Reading a nanobody interface on a STAS domain

An aspartate juts from a helix of our target, a STAS domain-containing protein from Nonomuraea, placing a negative charge amid leucine, proline and alanine. That helix and a neighbouring strand form the site for a nanobody binder. Every structure and outcome here is computed, and none is measured.

Target sequence: MLRVTVRRDRSAVVVALKGELDLHTQPLAEDAFAQVLTETAPHPSGVIADLSELTFCDSTGLSALISARHRLAADGRPLVLAGVHDRVTQVLSLTGLDRVFGCYATVAEAASALDQDG

Starting nanobody: QVQLQESGGGLVQAGGSLRLSCAASEHTDSINVVGWFRQAPGKEREFVAAIIWSNGSRYYADSVKGRFTISRDNAKRTQYLQMSSLKPEDTAVYYCAALGEDEISLDPEDFDYWGQGTQVTVSS

Here is the predicted structure of the unmutated complex.
């Protein structure tokens, strides 16, 4: 089961994922990122996927993040990951995605990085 | 606060149809997901269908796909569950539920607002 929340943190948008991100739940994550793409004002400097409350993920579930990154990049906005821990770290490393995404320990660090790169 | 009221339940023969309605109070801008859940005697409450208010995406439990349709009428602040090809296994109390803005979930434990429920009974 997955609960997704969307909020602003300074000039960034934070998409927080709580619970399990897998084949069954990835459509909810995809809908949340699609919602970010349709909300326009003010234009965010970037999007942060907050993974600190994920209790499980697999490579199929992480495909939602890859899709979101692609779509956000087409809109000129980066997607970075925050709150990466234990299980998430393992899957990101095994798939090589830790070299694809900017990864940060906290949302605050991710938000600061997005502001500096602007 | 959001208040939800279901209507349209009743007794119907197998193969029949019913349409459930869920009316919301005046603050639909504070709602992002409207869902229907059901509970049969002795069972846990289970997901039936949901619509994401912001983008119109619809979700259905596998057991009702192709038979049930969720829809909305924004002008009336009302959501509908059209149930067709009903089976005895669909017999349950049906609940309308809602989840606040900027949240997406299909888990009943995550929903903030609940209606009182309406009985649907499907006879053989």

Numbering is sequential along each chain, with no antibody scheme. The binder's CDR1 and CDR2 loops meet the helix around target Asp31 and Gln35, while CDR3 runs along the strand and reaches across to target Leu28. Each trial makes a substitution in the parent sequence, meaning the best design so far.

Trial 1. E101K replaces a CDR3 glutamate that has no steady target contact. Predicted affinity improves, and the variant becomes the parent sequence. The backbone of Lys101 hydrogen-bonds to target Gln35, while binder Asp102 stops packing on target Val6. The loop may settle differently, but nothing shows the lysine side chain itself engaging the target.

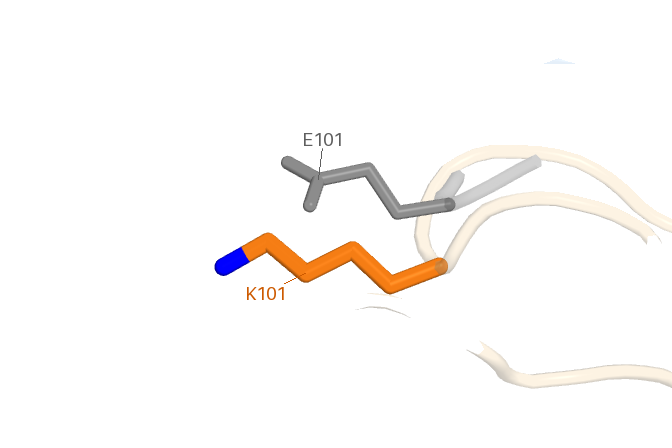
E101K, with the old side chain gray and the new one orange; target residues, blue in these close-ups, are too distant to appear here. Dashes in these pictures mark polar contacts in a single prediction; a bond that most other predictions lack is treated as absent in the text.

Trial 2. D102E lengthens a CDR3 residue whose backbone hydrogen-bonds to that of target Val6. The model rates the variant an inferior binder to the parent sequence. Glu102 keeps the backbone bond, so the contacts leave the decline unexplained.

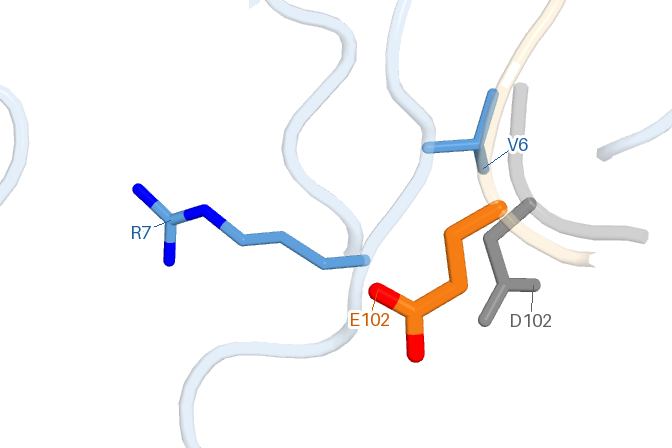
D102E beside target Val6 and Arg7.

Trial 3. S57F swaps a CDR2 serine, hydrogen-bonded to target Asp31, for phenylalanine. Relative to the parent sequence, the predicted association weakens sharply. No reliable binding arrangement emerges. Presumably a bulky ring with no hydrogen-bond donor is a poor neighbour for the carboxylate.

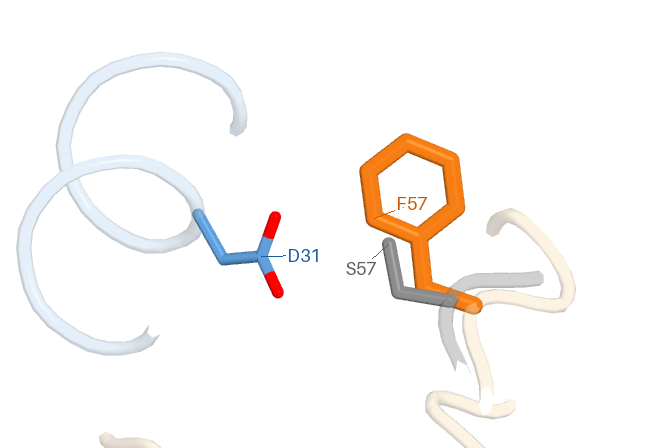
S57F laid onto the earlier design's pose, near target Asp31.

Trial 4. L106F puts an aromatic ring where a CDR3 leucine rests against target Leu28. Computed affinity falls steeply. The model cannot place this binder with confidence. Both side chains are hydrophobic, which suggests that size and shape matter here.

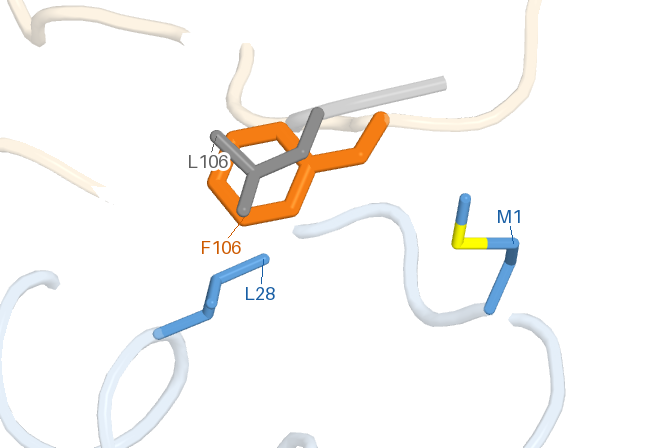
L106F with target Met1 and Leu28.

Trial 5. I104T changes a CDR3 isoleucine that lies against target Leu28, Asp31 and Ala32 and shares a backbone hydrogen bond with target Val4. The variant is expected to bind far less well than the parent sequence. Its position on the target becomes uncertain. Threonine is branched like isoleucine but smaller and polar, so it probably underfills the greasy space between strand and helix.

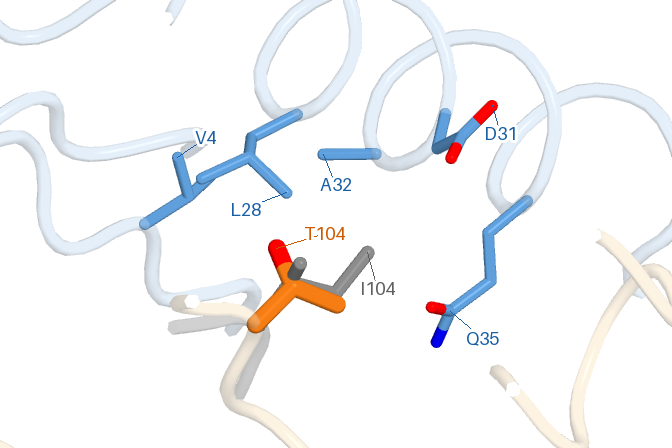
I104T among target Val4, Leu28, Asp31, Ala32 and Gln35.

Trial 6. Y59V removes a CDR2 tyrosine that covers target Pro27 and Leu28 and hydrogen-bonds to Asp31 and the Pro27 backbone. The modelled association becomes much weaker. No dependable complex is found, plausibly because valine offers neither the ring's reach nor its hydroxyl.

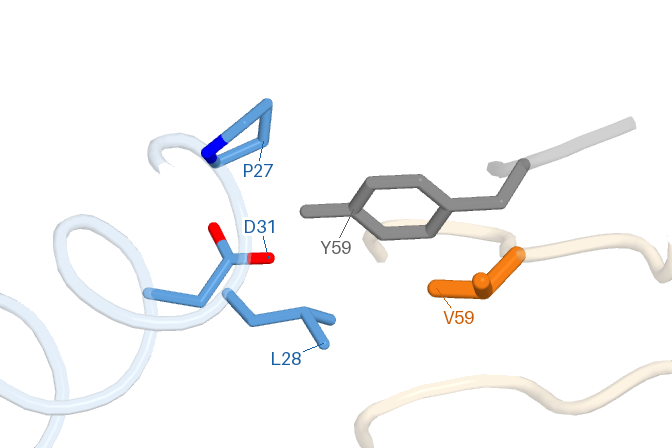
Y59V facing target Pro27, Leu28 and Asp31.

Trial 7. L106Y returns to the binder leucine that touches target Leu28. Predicted affinity worsens greatly. As with phenylalanine, the model settles on no trustworthy placement. With or without a hydroxyl, a ring seems too large or too rigid for this spot.

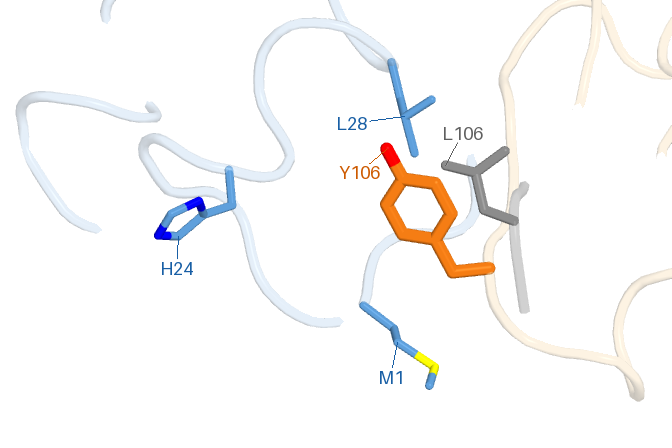
L106Y laid onto the earlier design's pose, with target Met1, His24 and Leu28.

Trial 8. N32T alters the CDR1 asparagine that hydrogen-bonds to target Gln35. The variant is predicted to be a poorer binder than the parent sequence. Thr32 makes no lasting contact with the target. It is still polar, but probably too short to reach the glutamine.

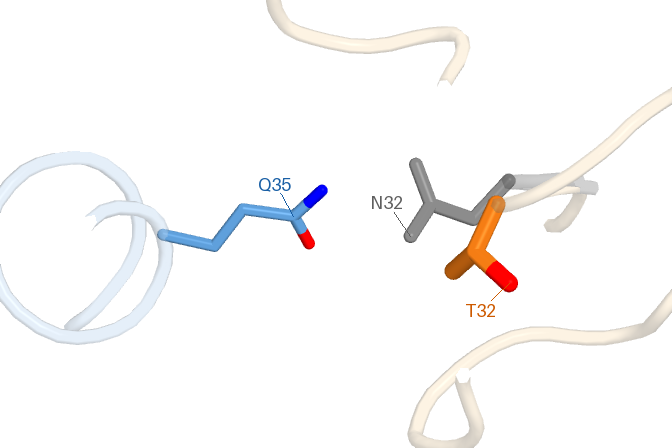
N32T next to target Gln35.

Trial 9. D102N exchanges acid for amide at the binder position paired with the backbone of target Val6. The computed association strengthens, and the substitution joins the parent sequence. The backbone bond persists, and no new contact accounts for the gain. Taken with D102E, this may reflect a preference for a short, uncharged side chain.

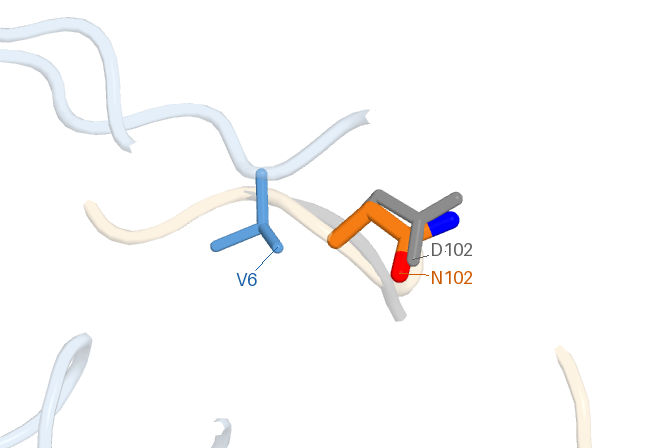
D102N alongside target Val6.

Trial 10. N55V replaces a CDR2 asparagine that, in the current parent sequence, hydrogen-bonds to target Asp31. Expected affinity rises, and the substitution is carried forward. Val55 nestles against target Asp31, Ala34 and Gln35. Covering alanine and the carbon portions of its polar neighbours apparently outweighs a hydrogen bond that water could also supply.

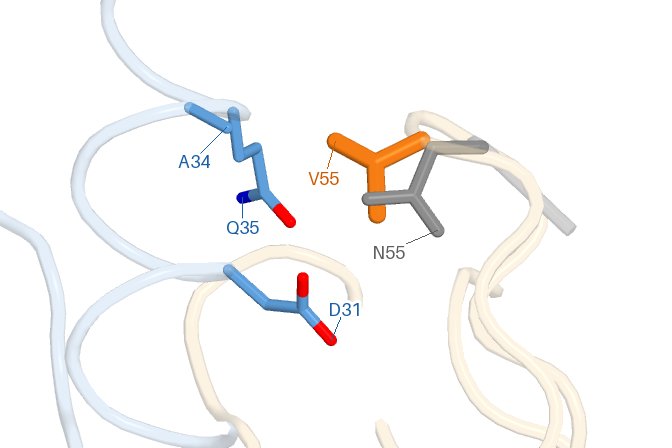
N55V against target Asp31, Ala34 and Gln35.

Trial 11. D112A trims a CDR3 aspartate with no persistent target contact. The model puts the variant on par with the parent sequence, which stays as it is. Ala112 also stays clear of the target, so this charge seems to contribute little.

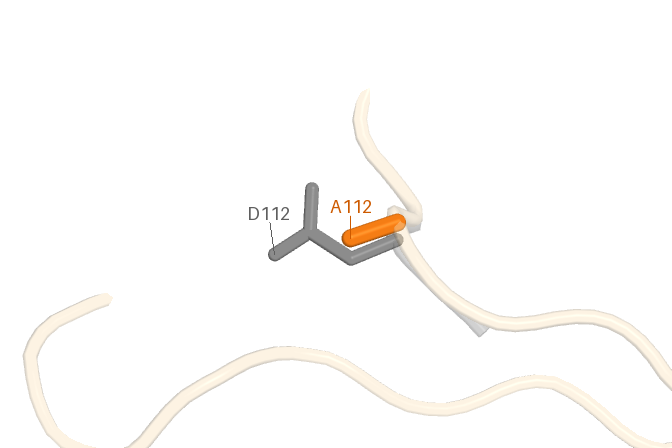
D112A, with no target residue near enough to draw.

Trial 12. D107W installs tryptophan where a CDR3 aspartate leans on target Met1. The predicted association is greatly weakened. Trp107 still touches Met1, so the contacts do not explain the drop. The large ring might disturb the loop, or the aspartate might help hold its shape.

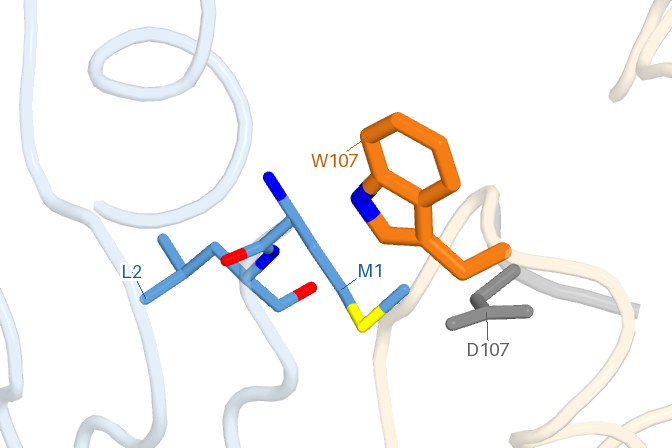
D107W near target Met1 and Leu2.

Trial 13. K101E reverses the first substitution, removing the lysine whose backbone bonds to target Gln35. Modelled affinity is about the same, and the parent sequence keeps Lys101. Glu101 has no steady contact. The lysine's earlier advantage does not reappear with Asn102 and Val55 present, so it may depend on the surrounding sequence.

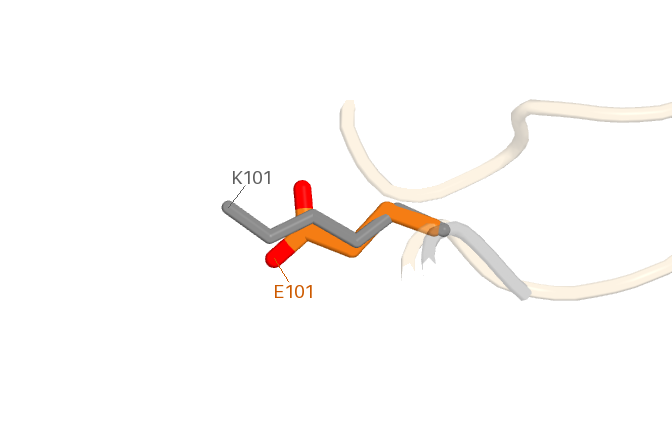
K101E, with no target residue within drawing distance.

Trial 14. Y59N puts a small amide in place of the binder tyrosine that spans target Pro27, Leu28 and Asp31. The prediction is a far inferior binder. Asn59 only grazes Leu28 and Asp31. Since valine also fares badly, the position probably needs tyrosine's long ring and polar tip.

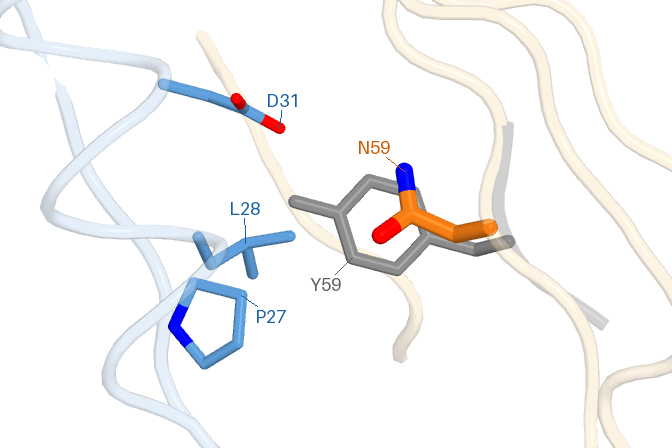
Y59N opposite target Pro27, Leu28 and Asp31.

Trial 15. N32K brings a long, positive side chain to the CDR1 position that bonds to target Gln35. The computed association weakens severely. Lys32 forms a salt bridge with target Glu39 instead. Binder Tyr59 gains a hydrogen bond to the target Leu28 backbone, but binder Ile104 loses its packing on Asp31. As with threonine, the Gln35 bond is gone, and the new pairing may also shift the binder.

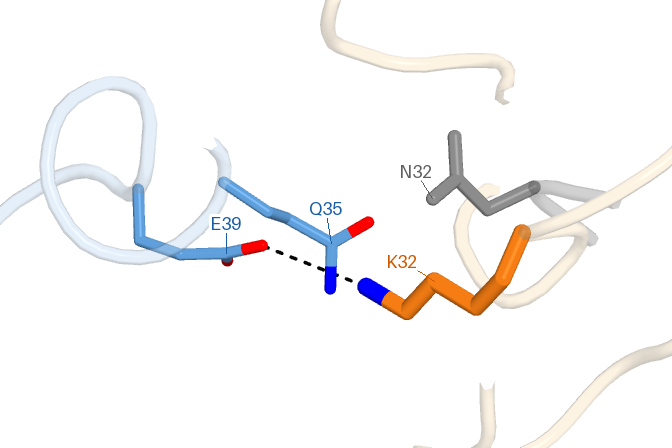
N32K with target Gln35 and Glu39.

Trial 16. K101N tries a neutral amide at the binder position whose backbone meets target Gln35. Predicted affinity holds roughly level, and the parent sequence is unchanged. Asn101 makes no stable contact. Positive, negative and neutral residues now look interchangeable here, suggesting that this backbone bond is dispensable.

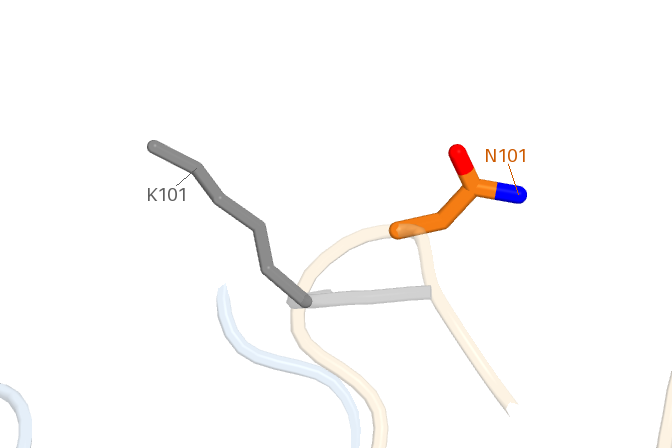
K101N with the old binder laid onto the new pose, and no target residue close enough to show.

Trial 17. I52R replaces a CDR2 isoleucine that sits against target Asp31. The variant is expected to bind much worse than the parent sequence. Arg52 keeps that packing, adds a salt bridge with Asp31 and hydrogen-bonds to Gln35. However, binder Ser54 loses its hold on Gln35, and binder Val55 comes off Asp31. The arginine seems to win its contacts by crowding out its neighbours.

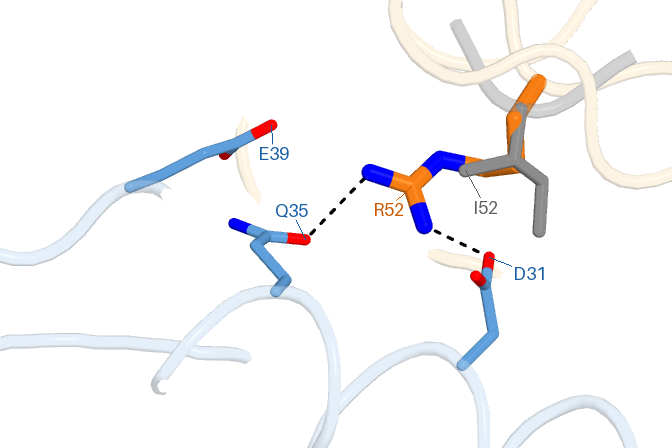
I52R with target Asp31, Gln35 and Glu39.

Trial 18. S54F enlarges a CDR2 serine that both touches and hydrogen-bonds to target Gln35. The modelled association is essentially unaltered, and the parent sequence keeps serine. Phe54 lies against Gln35 without the hydrogen bond. There appears to be room for a ring, whose surface may offset the lost bond.

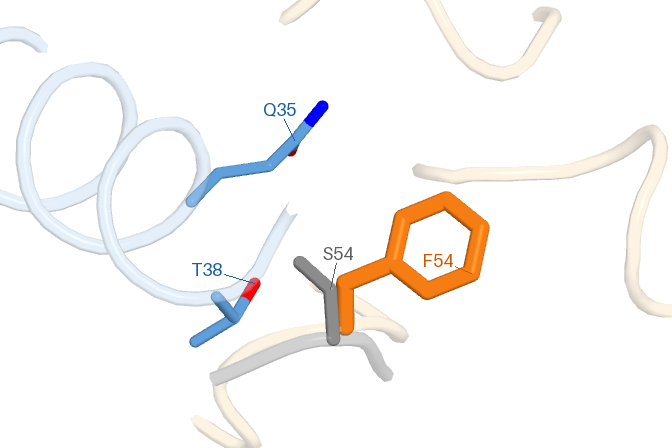
S54F beside target Gln35 and Thr38.

The best design overall is N55V+E101K+D102N, from trial 10. It is predicted to bind far better than the starting nanobody, with a confidently modelled interface.

Final sequence: QVQLQESGGGLVQAGGSLRLSCAASEHTDSINVVGWFRQAPGKEREFVAAIIWSVGSRYYADSVKGRFTISRDNAKRTQYLQMSSLKPEDTAVYYCAALGKNEISLDPEDFDYWGQGTQVTVSS

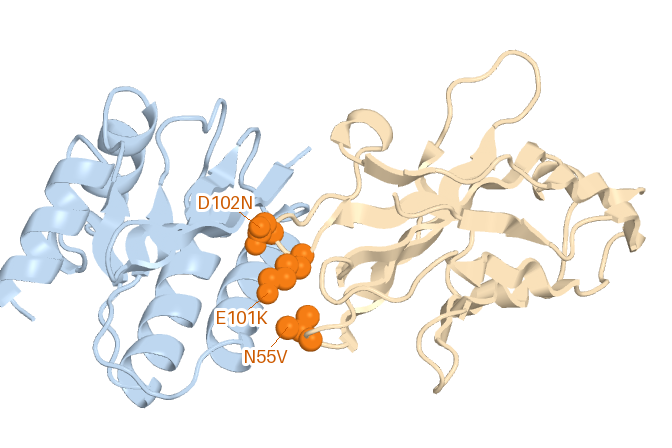
The whole final complex, with the target pale blue, the binder pale orange and side chains that differ from the start as orange spheres.

So what does this target want? The predictions favor a close hydrophobic fit around its Leu28, supplied by binder Ile104, Leu106 and Tyr59. Around target Asp31 and Gln35, they favor hydrogen bonds from binder Tyr59, Ser57 and Asn32, with compact nonpolar packing from Ile52 and Val55.

Along the target strand, binder residues 102 and 104 pair through their backbones, with asparagine preferred over either acid at 102. Binder Glu103 and Asp110 form salt bridges with target Arg3, though neither is tested. Binder positions 54, 101 and 112 tolerate the substitutions tried in the improved design.

The predictions argue against aromatic rings at binder positions 57, 106 and 107, against smaller residues at 59 and 104, and against threonine at 32. They also disfavor long positive side chains at 32 and 52, even where these form a salt bridge with the target's acidic helix.